Biochemist: How does a binder grip a mostly helical surface where hydrophobic side chains lie among many acidic ones and the occasional arginine? That is the problem posed by our target, a co-chaperone DjlA N-terminal domain-containing protein.

The target sequence is MLETSPMSPQDALVAVMVACSASDQNMRTAELVAITRMVNHMPIFGNYDPDRIQRVSRTVFDLFEEEDGLDALFGLIREALPEHLYETAYALACDVVTADGRHSQVELRMLEEVREELKIDRLHAAAIEWGARVRHMVV

The starting nanobody is EVKLVESGGGLVQPGGSLRLSCAASGSTRRFFDMGWYRQTPGKQRDLVADILGSGFARYGDSVKGRFTISRDNTKNTVYLQMNSLKPEDTAVYYCYGALLRSGDYWGQGTQVTVSS

Modelled complex:
Amino acid sequence: MLETSPMSPQDALVAVMVACSASDQNMRTAELVAITRMVNHMPIFGNYDPDRIQRVSRTVFDLFEEEDGLDALFGLIREALPEHLYETAYALACDVVTADGRHSQVELRMLEEVREELKIDRLHAAAIEWGARVRHMVV
Amino acid sequence: EVKLVESGGGLVQPGGSLRLSCAASGSTRRFFDMGWYRQTPGKQRDLVADILGSGFARYGDSVKGRFTISRDNTKNTVYLQMNSLKPEDTAVYYCYGALLRSGDYWGQGTQVTVSS
């Protein structure tokens, strides 16, 4: 009862979103708001504790500082996240990165890394990316 | 202090080859992304190629099939093999690197000149 459980599937989804949105620099308020909205809005998160977003973010940030930390991060994600949710993780990441209309080249390259590490089909990835773009257009 | 140092530039005849190298120093962390950009006077820097730590590479359209990028993660070093060089490849080639949450780093540039 004293030890926290391993990363949950929902923690892994948050980890992917954080990794993409914070890859260039510290996560901005707009990106945190976007992640929080996804957690509150999407049924897959259920009653996910929003305070866990900060804990998962710290884990991601700590791993970013380590030499092989990115490999370790994706290892944790694959262990926690069922394969049928890999495309869901990619979709959430695309939505968060797209949400404020601004993103760095590092963030886009991190999305490419997620796609490769989770072995997402190229046609499915293109469809997911297109969907994220059209959902965030403005009038 | 993080530094990127290019080498391997020079003068070469059309159709020739060059190999650029760029070594990073001052960081114990593996670079997330490493690559090469090039610039001619009066123009913006254009992507030539970059490569992620995973080995996933991309190339600019004008160099695809002629240039090959590679990296050695243990040395934080990136290489660009340039084959079938053309006069339009003449430019200053800049090494590029990105460390997660620390930002972008650029080398001082090395001149590549393709001329008879």

Structural biologist: It has to cover the hydrophobic groups while accommodating the charges around them. All the structures and binding effects here come from prediction, not from experiment. Numbering runs sequentially along each chain, without an antibody scheme.

Biochemist: The first mutant combines Asp33Ile in CDR1 with Arg101Met in CDR3. Asp33 forms a salt bridge with target Arg109, while Arg101 lies against target Phe61 and Phe64 and hydrogen-bonds to Asn26 and the Ser23 backbone. True or false: this beats the starting design?

Structural biologist: True, it is predicted to, and becomes the incumbent. Ile33 rests against target Val106 and Arg109. Met101 keeps the phenylalanines and the backbone bond, loses Asn26 and adds Ala22. Nonpolar side chains may suit these surroundings better, but neither replacement can be credited alone.

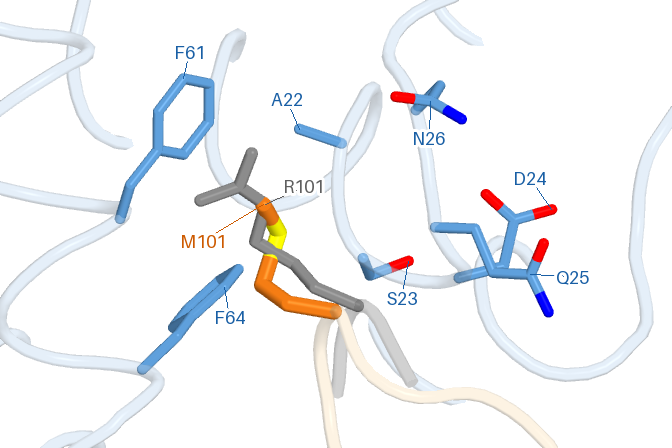
Arg101Met beside target Ser23, Asn26, Phe61 and Phe64, with the old side chain gray, the new one orange and target residues blue. Each close-up shows one of several predicted models, with close polar atoms joined by dashes; some don't hold up in repeat predictions, and the text doesn't count them.

Biochemist: Binder Leu100, in CDR3, touches target Ser23, Phe64 and Met110. Does Leu100Thr improve affinity?

Structural biologist: No, predicted affinity drops sharply. Threonine retains only Phe64, and is probably too short and polar to fill this hydrophobic space.

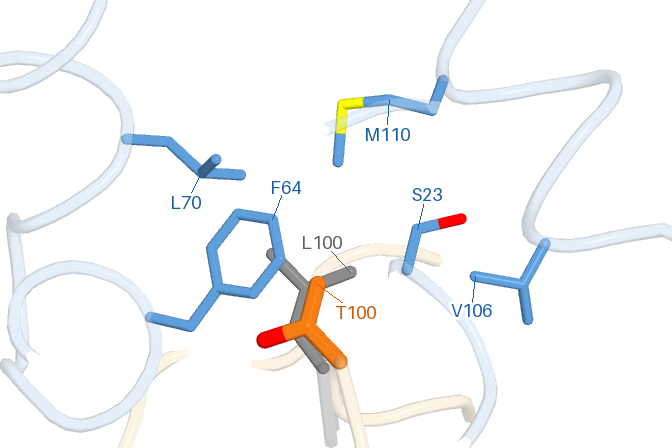
Leu100Thr with target Ser23, Phe64 and Met110.

Biochemist: What would you expect from Ala98Glu, also in CDR3? The alanine just grazes target Val106.

Structural biologist: Expect weaker binding. Glu98 reaches Val106, but binder Ile33 loses that valine and binder Phe56 loses a backbone hydrogen bond to target Arg109. A carboxylate is probably a poor neighbour for a hydrophobic side chain.

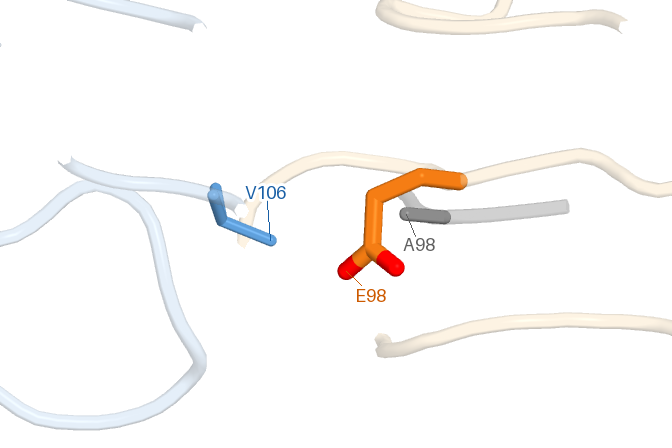
Ala98Glu with target Val106.

Biochemist: Binder Gly53, in CDR2, has no consistent contact with the target. True or false: Gly53Pro outperforms the incumbent?

Structural biologist: True in the prediction, so it is carried forward. Proline sits against target Glu113. Binder Leu52 gains target Glu112, and binder Ser54 gains Glu116 and a backbone hydrogen bond to Glu113, although the Ile33 contact with Val106 and the Phe56 bond to Arg109 go. Proline restricts the backbone, which may hold the loop in a shape that fits this helix.

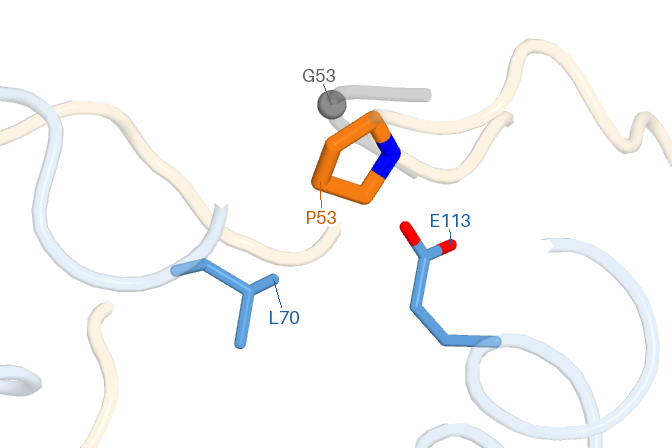
Gly53Pro with target Leu70 and Glu113.

Biochemist: In this incumbent, binder Ala98 makes no lasting contact. Does Ala98Tyr raise affinity?

Structural biologist: Yes, computed affinity improves, making this the new incumbent. Tyr98 lies against target Val106, and binder Met101 picks up Glu65. Glutamate reached that valine too, so the benefit probably comes from covering it with a broad, uncharged ring.

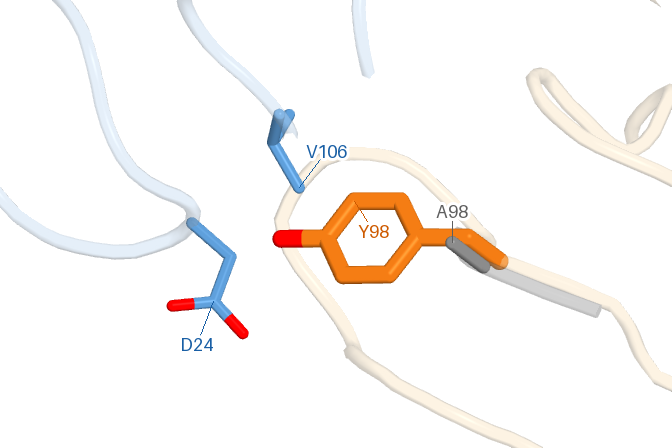
Ala98Tyr with target Asp24 and Val106.

Biochemist: What about Ser102Lys in CDR3, where the serine only brushes target Asp24?

Structural biologist: Expect roughly unchanged binding, so the incumbent stays. The lysine merely skims target Glu65. Nearby acids apparently offer little to a positive charge that never settles into a salt bridge.

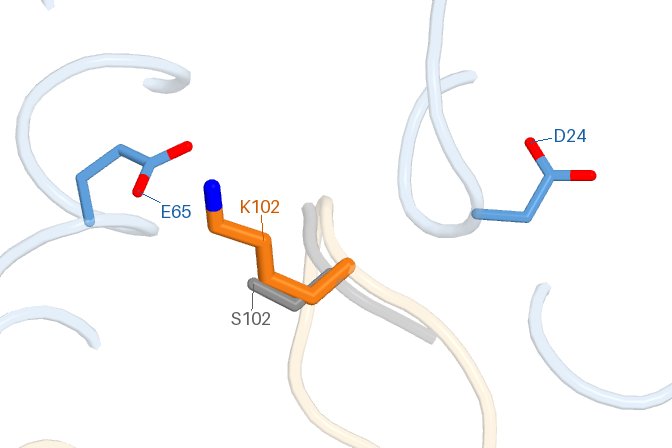
Ser102Lys with target Asp24 and Glu65.

Biochemist: Binder Arg30, in CDR1, forms salt bridges with target Asp68 and Asp71. True or false: Arg30Asn binds better?

Structural biologist: False, the two are predicted to tie, and arginine stays. Asparagine gives up the bridges and hardly reaches Asp68. They may be worth little because water competes for the same charges.

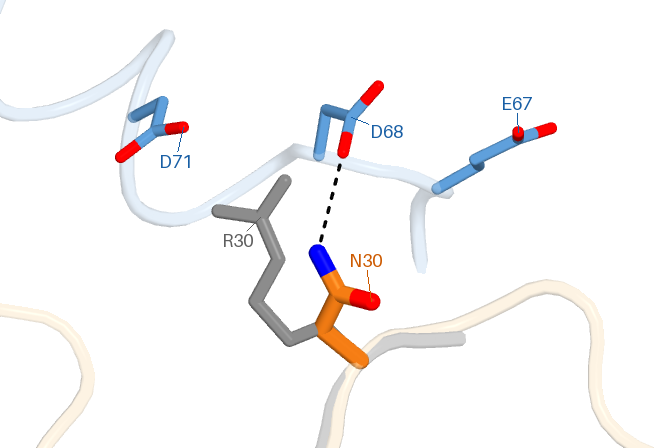
Arg30Asn with target Glu67, Asp68 and Asp71.

Biochemist: Binder Pro53 leans on target Glu113. Does reverting it, Pro53Gly, help affinity now that Tyr98 is present?

Structural biologist: No, modelled affinity falls. Glycine scarcely meets Glu113, binder Ser54 loses Glu116, and binder Arg30 loses its bridge to Asp68. New contacts elsewhere, including binder Leu100 with target Leu70, do not compensate. That supports the idea that proline shapes the loop usefully.

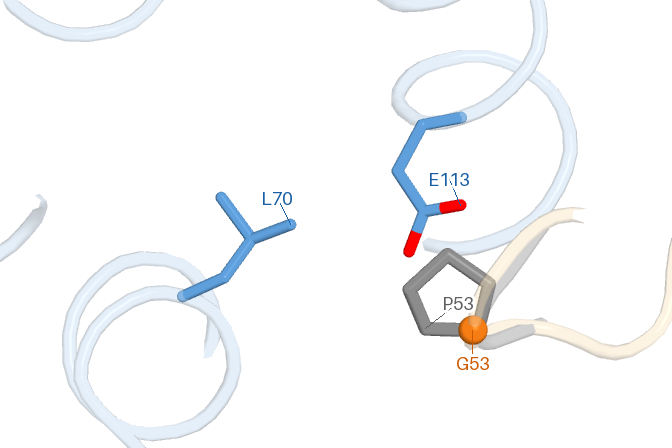
Pro53Gly with target Leu70 and Glu113.

Biochemist: What would you expect from Arg30His, replacing the same arginine that pairs with target Asp68 and Asp71?

Structural biologist: Expect about the same binding, with no change of incumbent. Histidine hydrogen-bonds to Asp68 and lies against target Glu67, making a backbone-to-backbone hydrogen bond there. Quite different polar side chains seem equally acceptable here.

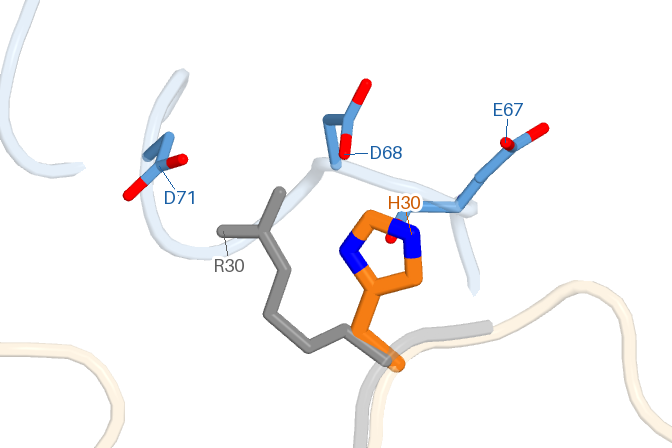
Arg30His with target Glu67, Asp68 and Asp71.

Biochemist: Binder Arg58, in CDR2, touches target Arg109, bringing like charges together. True or false: Arg58Lys does better?

Structural biologist: False, the prediction is a tie, so Arg58 remains. Lysine adds a salt bridge to target Glu112 but still presses a positive charge against Arg109. The new bridge apparently brings no net benefit.

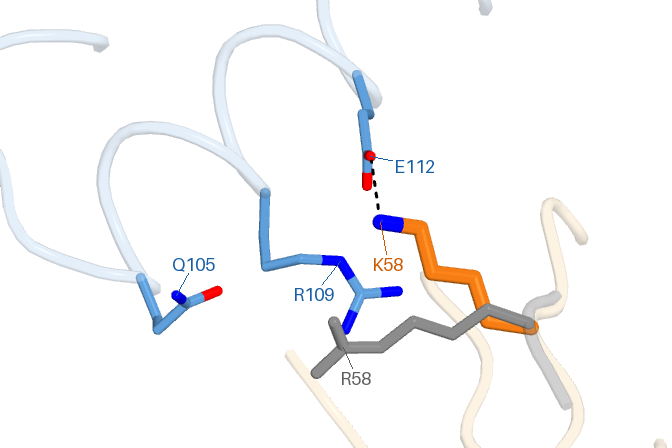
Arg58Lys with target Gln105, Arg109 and Glu112.

Biochemist: Next comes Asp50Gln, in CDR2, with Tyr98Gly. Asp50 forms a salt bridge with target Arg109, and Tyr98 covers Val106. Does affinity improve?

Structural biologist: No, it is predicted to decline. Both new residues have only marginal contact with those partners, and the binder shifts on the target. Binder Tyr37 gains a hydrogen bond to Gln105, but Arg30 loses its salt bridges and Phe32 loses target Glu113. Either replacement, or both, could be responsible.

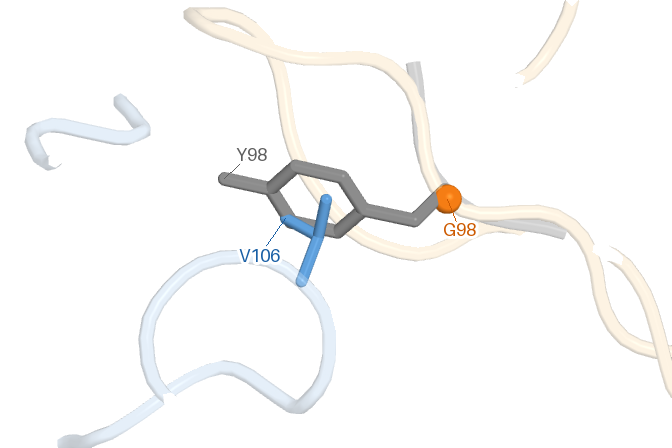
Tyr98Gly with target Val106, the old binder laid onto the new pose.

Biochemist: What should we expect from Leu52Thr with Leu100Tyr? Binder Leu52 lies along target Arg109, Glu112 and Glu113, while Leu100 touches Phe64 and Met110.

Structural biologist: Expect weaker binding. Thr52 hydrogen-bonds to Glu113 but gives up Glu112, and binder Pro53 comes away from Glu113. Tyr100 keeps leucine's partners and adds Val106. With further gains elsewhere, the contacts do not readily explain the decline, and neither replacement is isolated.

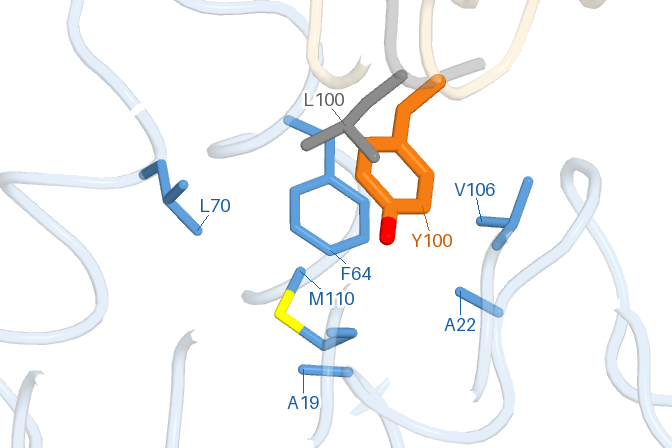
Leu100Tyr with target Phe64, Leu70, Val106 and Met110.

Biochemist: True or false: Leu100Lys, at that same spot against target Phe64 and Met110, outperforms the incumbent?

Structural biologist: False, it is predicted to underperform badly. Lysine keeps Phe64 but loses Met110, as threonine did, and binder Met101 loses Glu65. Lysine has ample length, so the likely trouble is placing a charge among hydrophobic groups.

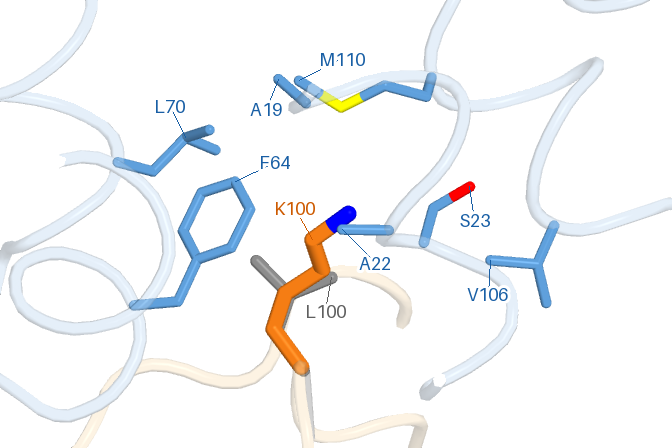
Leu100Lys with target Phe64, Leu70, Val106 and Met110.

Biochemist: Does Ile51Phe with Tyr98Phe increase affinity? Ile51, in CDR2, has no regular target contact, and Tyr98 rests on target Val106.

Structural biologist: No, computed affinity drops. Phe98 still covers Val106, Phe51 only grazes target Arg109, and binder Pro53 gains Leu70. The contacts leave this unexplained. The bulkier residue at 51 might disturb the loop, or the tyrosine hydroxyl might matter.

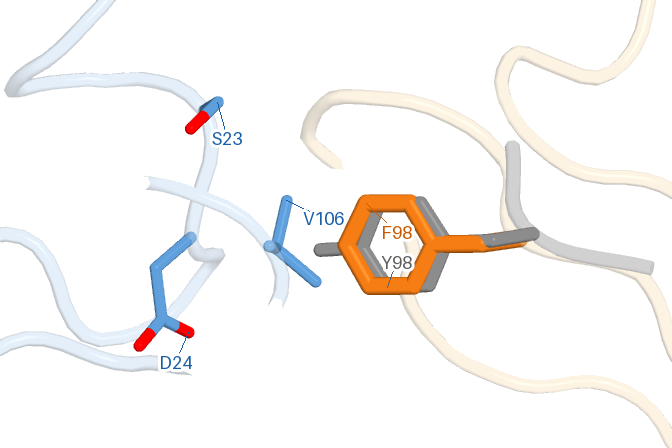
Tyr98Phe with target Ser23, Asp24 and Val106.

Biochemist: Binder Ser54, in CDR2, hydrogen-bonds to target Glu113, including through backbone, and touches Glu116. What would you expect from Ser54Asp?

Structural biologist: Expect much weaker binding. The hydrogen bonds vanish, leaving the aspartate's negative charge close to Glu113. Binder Leu52 loses Glu112 and Pro53 loses Glu113, suggesting that repulsion pushes the loop off this acidic helix.

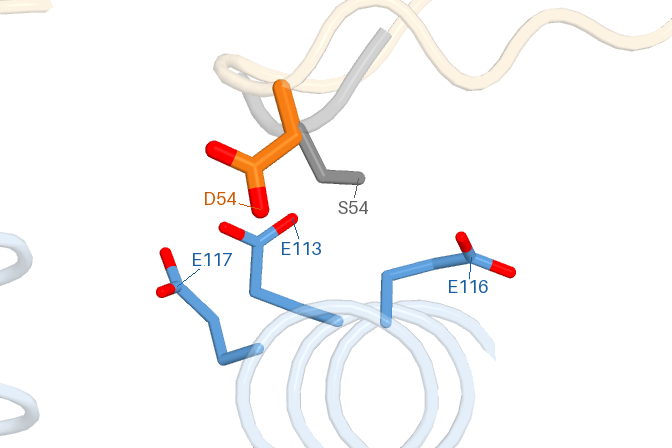
Ser54Asp with target Glu113, Glu116 and Glu117.

Biochemist: Which design is best overall?

Structural biologist: The one carrying Asp33Ile, Gly53Pro, Ala98Tyr and Arg101Met. It is predicted to bind far better than the starting nanobody, and its interface is modelled with confidence.

Its sequence is EVKLVESGGGLVQPGGSLRLSCAASGSTRRFFIMGWYRQTPGKQRDLVADILPSGFARYGDSVKGRFTISRDNTKNTVYLQMNSLKPEDTAVYYCYGYLLMSGDYWGQGTQVTVSS

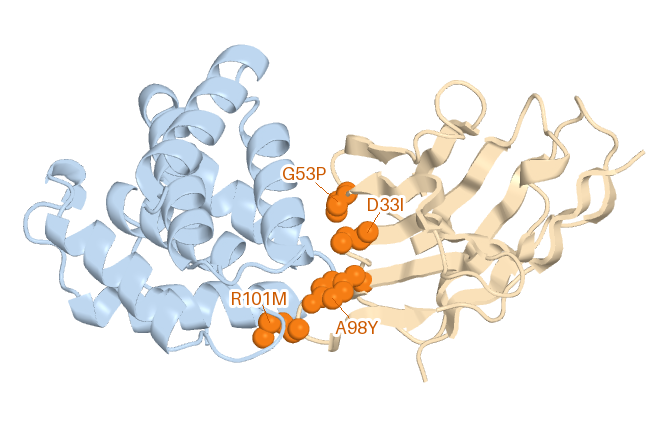
The whole final complex, with the target pale blue, the binder pale orange and side chains that differ from the start as orange spheres.

Biochemist: So what does this target want from a binder?

Structural biologist: The predictions favor nonpolar cover for its hydrophobic patch. That means leucine at binder position 100 against target Phe64 and Met110, and tyrosine at 98 over Val106. Met101, against target Phe61 and Phe64, and Ile33, against Arg109, are favored as a pair. Binder Phe32 spans target Leu70, Val106 and Met110, though no mutant probes it.

Along the acidic helix, they favor proline at binder position 53 and a small, neutral hydrogen-bonding residue, serine, at 54, both facing target Glu113. Binder Leu52 and the salt bridge from Asp50 to target Arg109 are reasonable to keep, although neither is changed alone. Binder positions 30, 58 and 102 tolerate the polar alternatives tried, with no predicted gain.

Avoid glycine at binder position 53, an acid at 54 or 98, and above all at 100 a side chain that is small and polar or carries a charge like lysine's.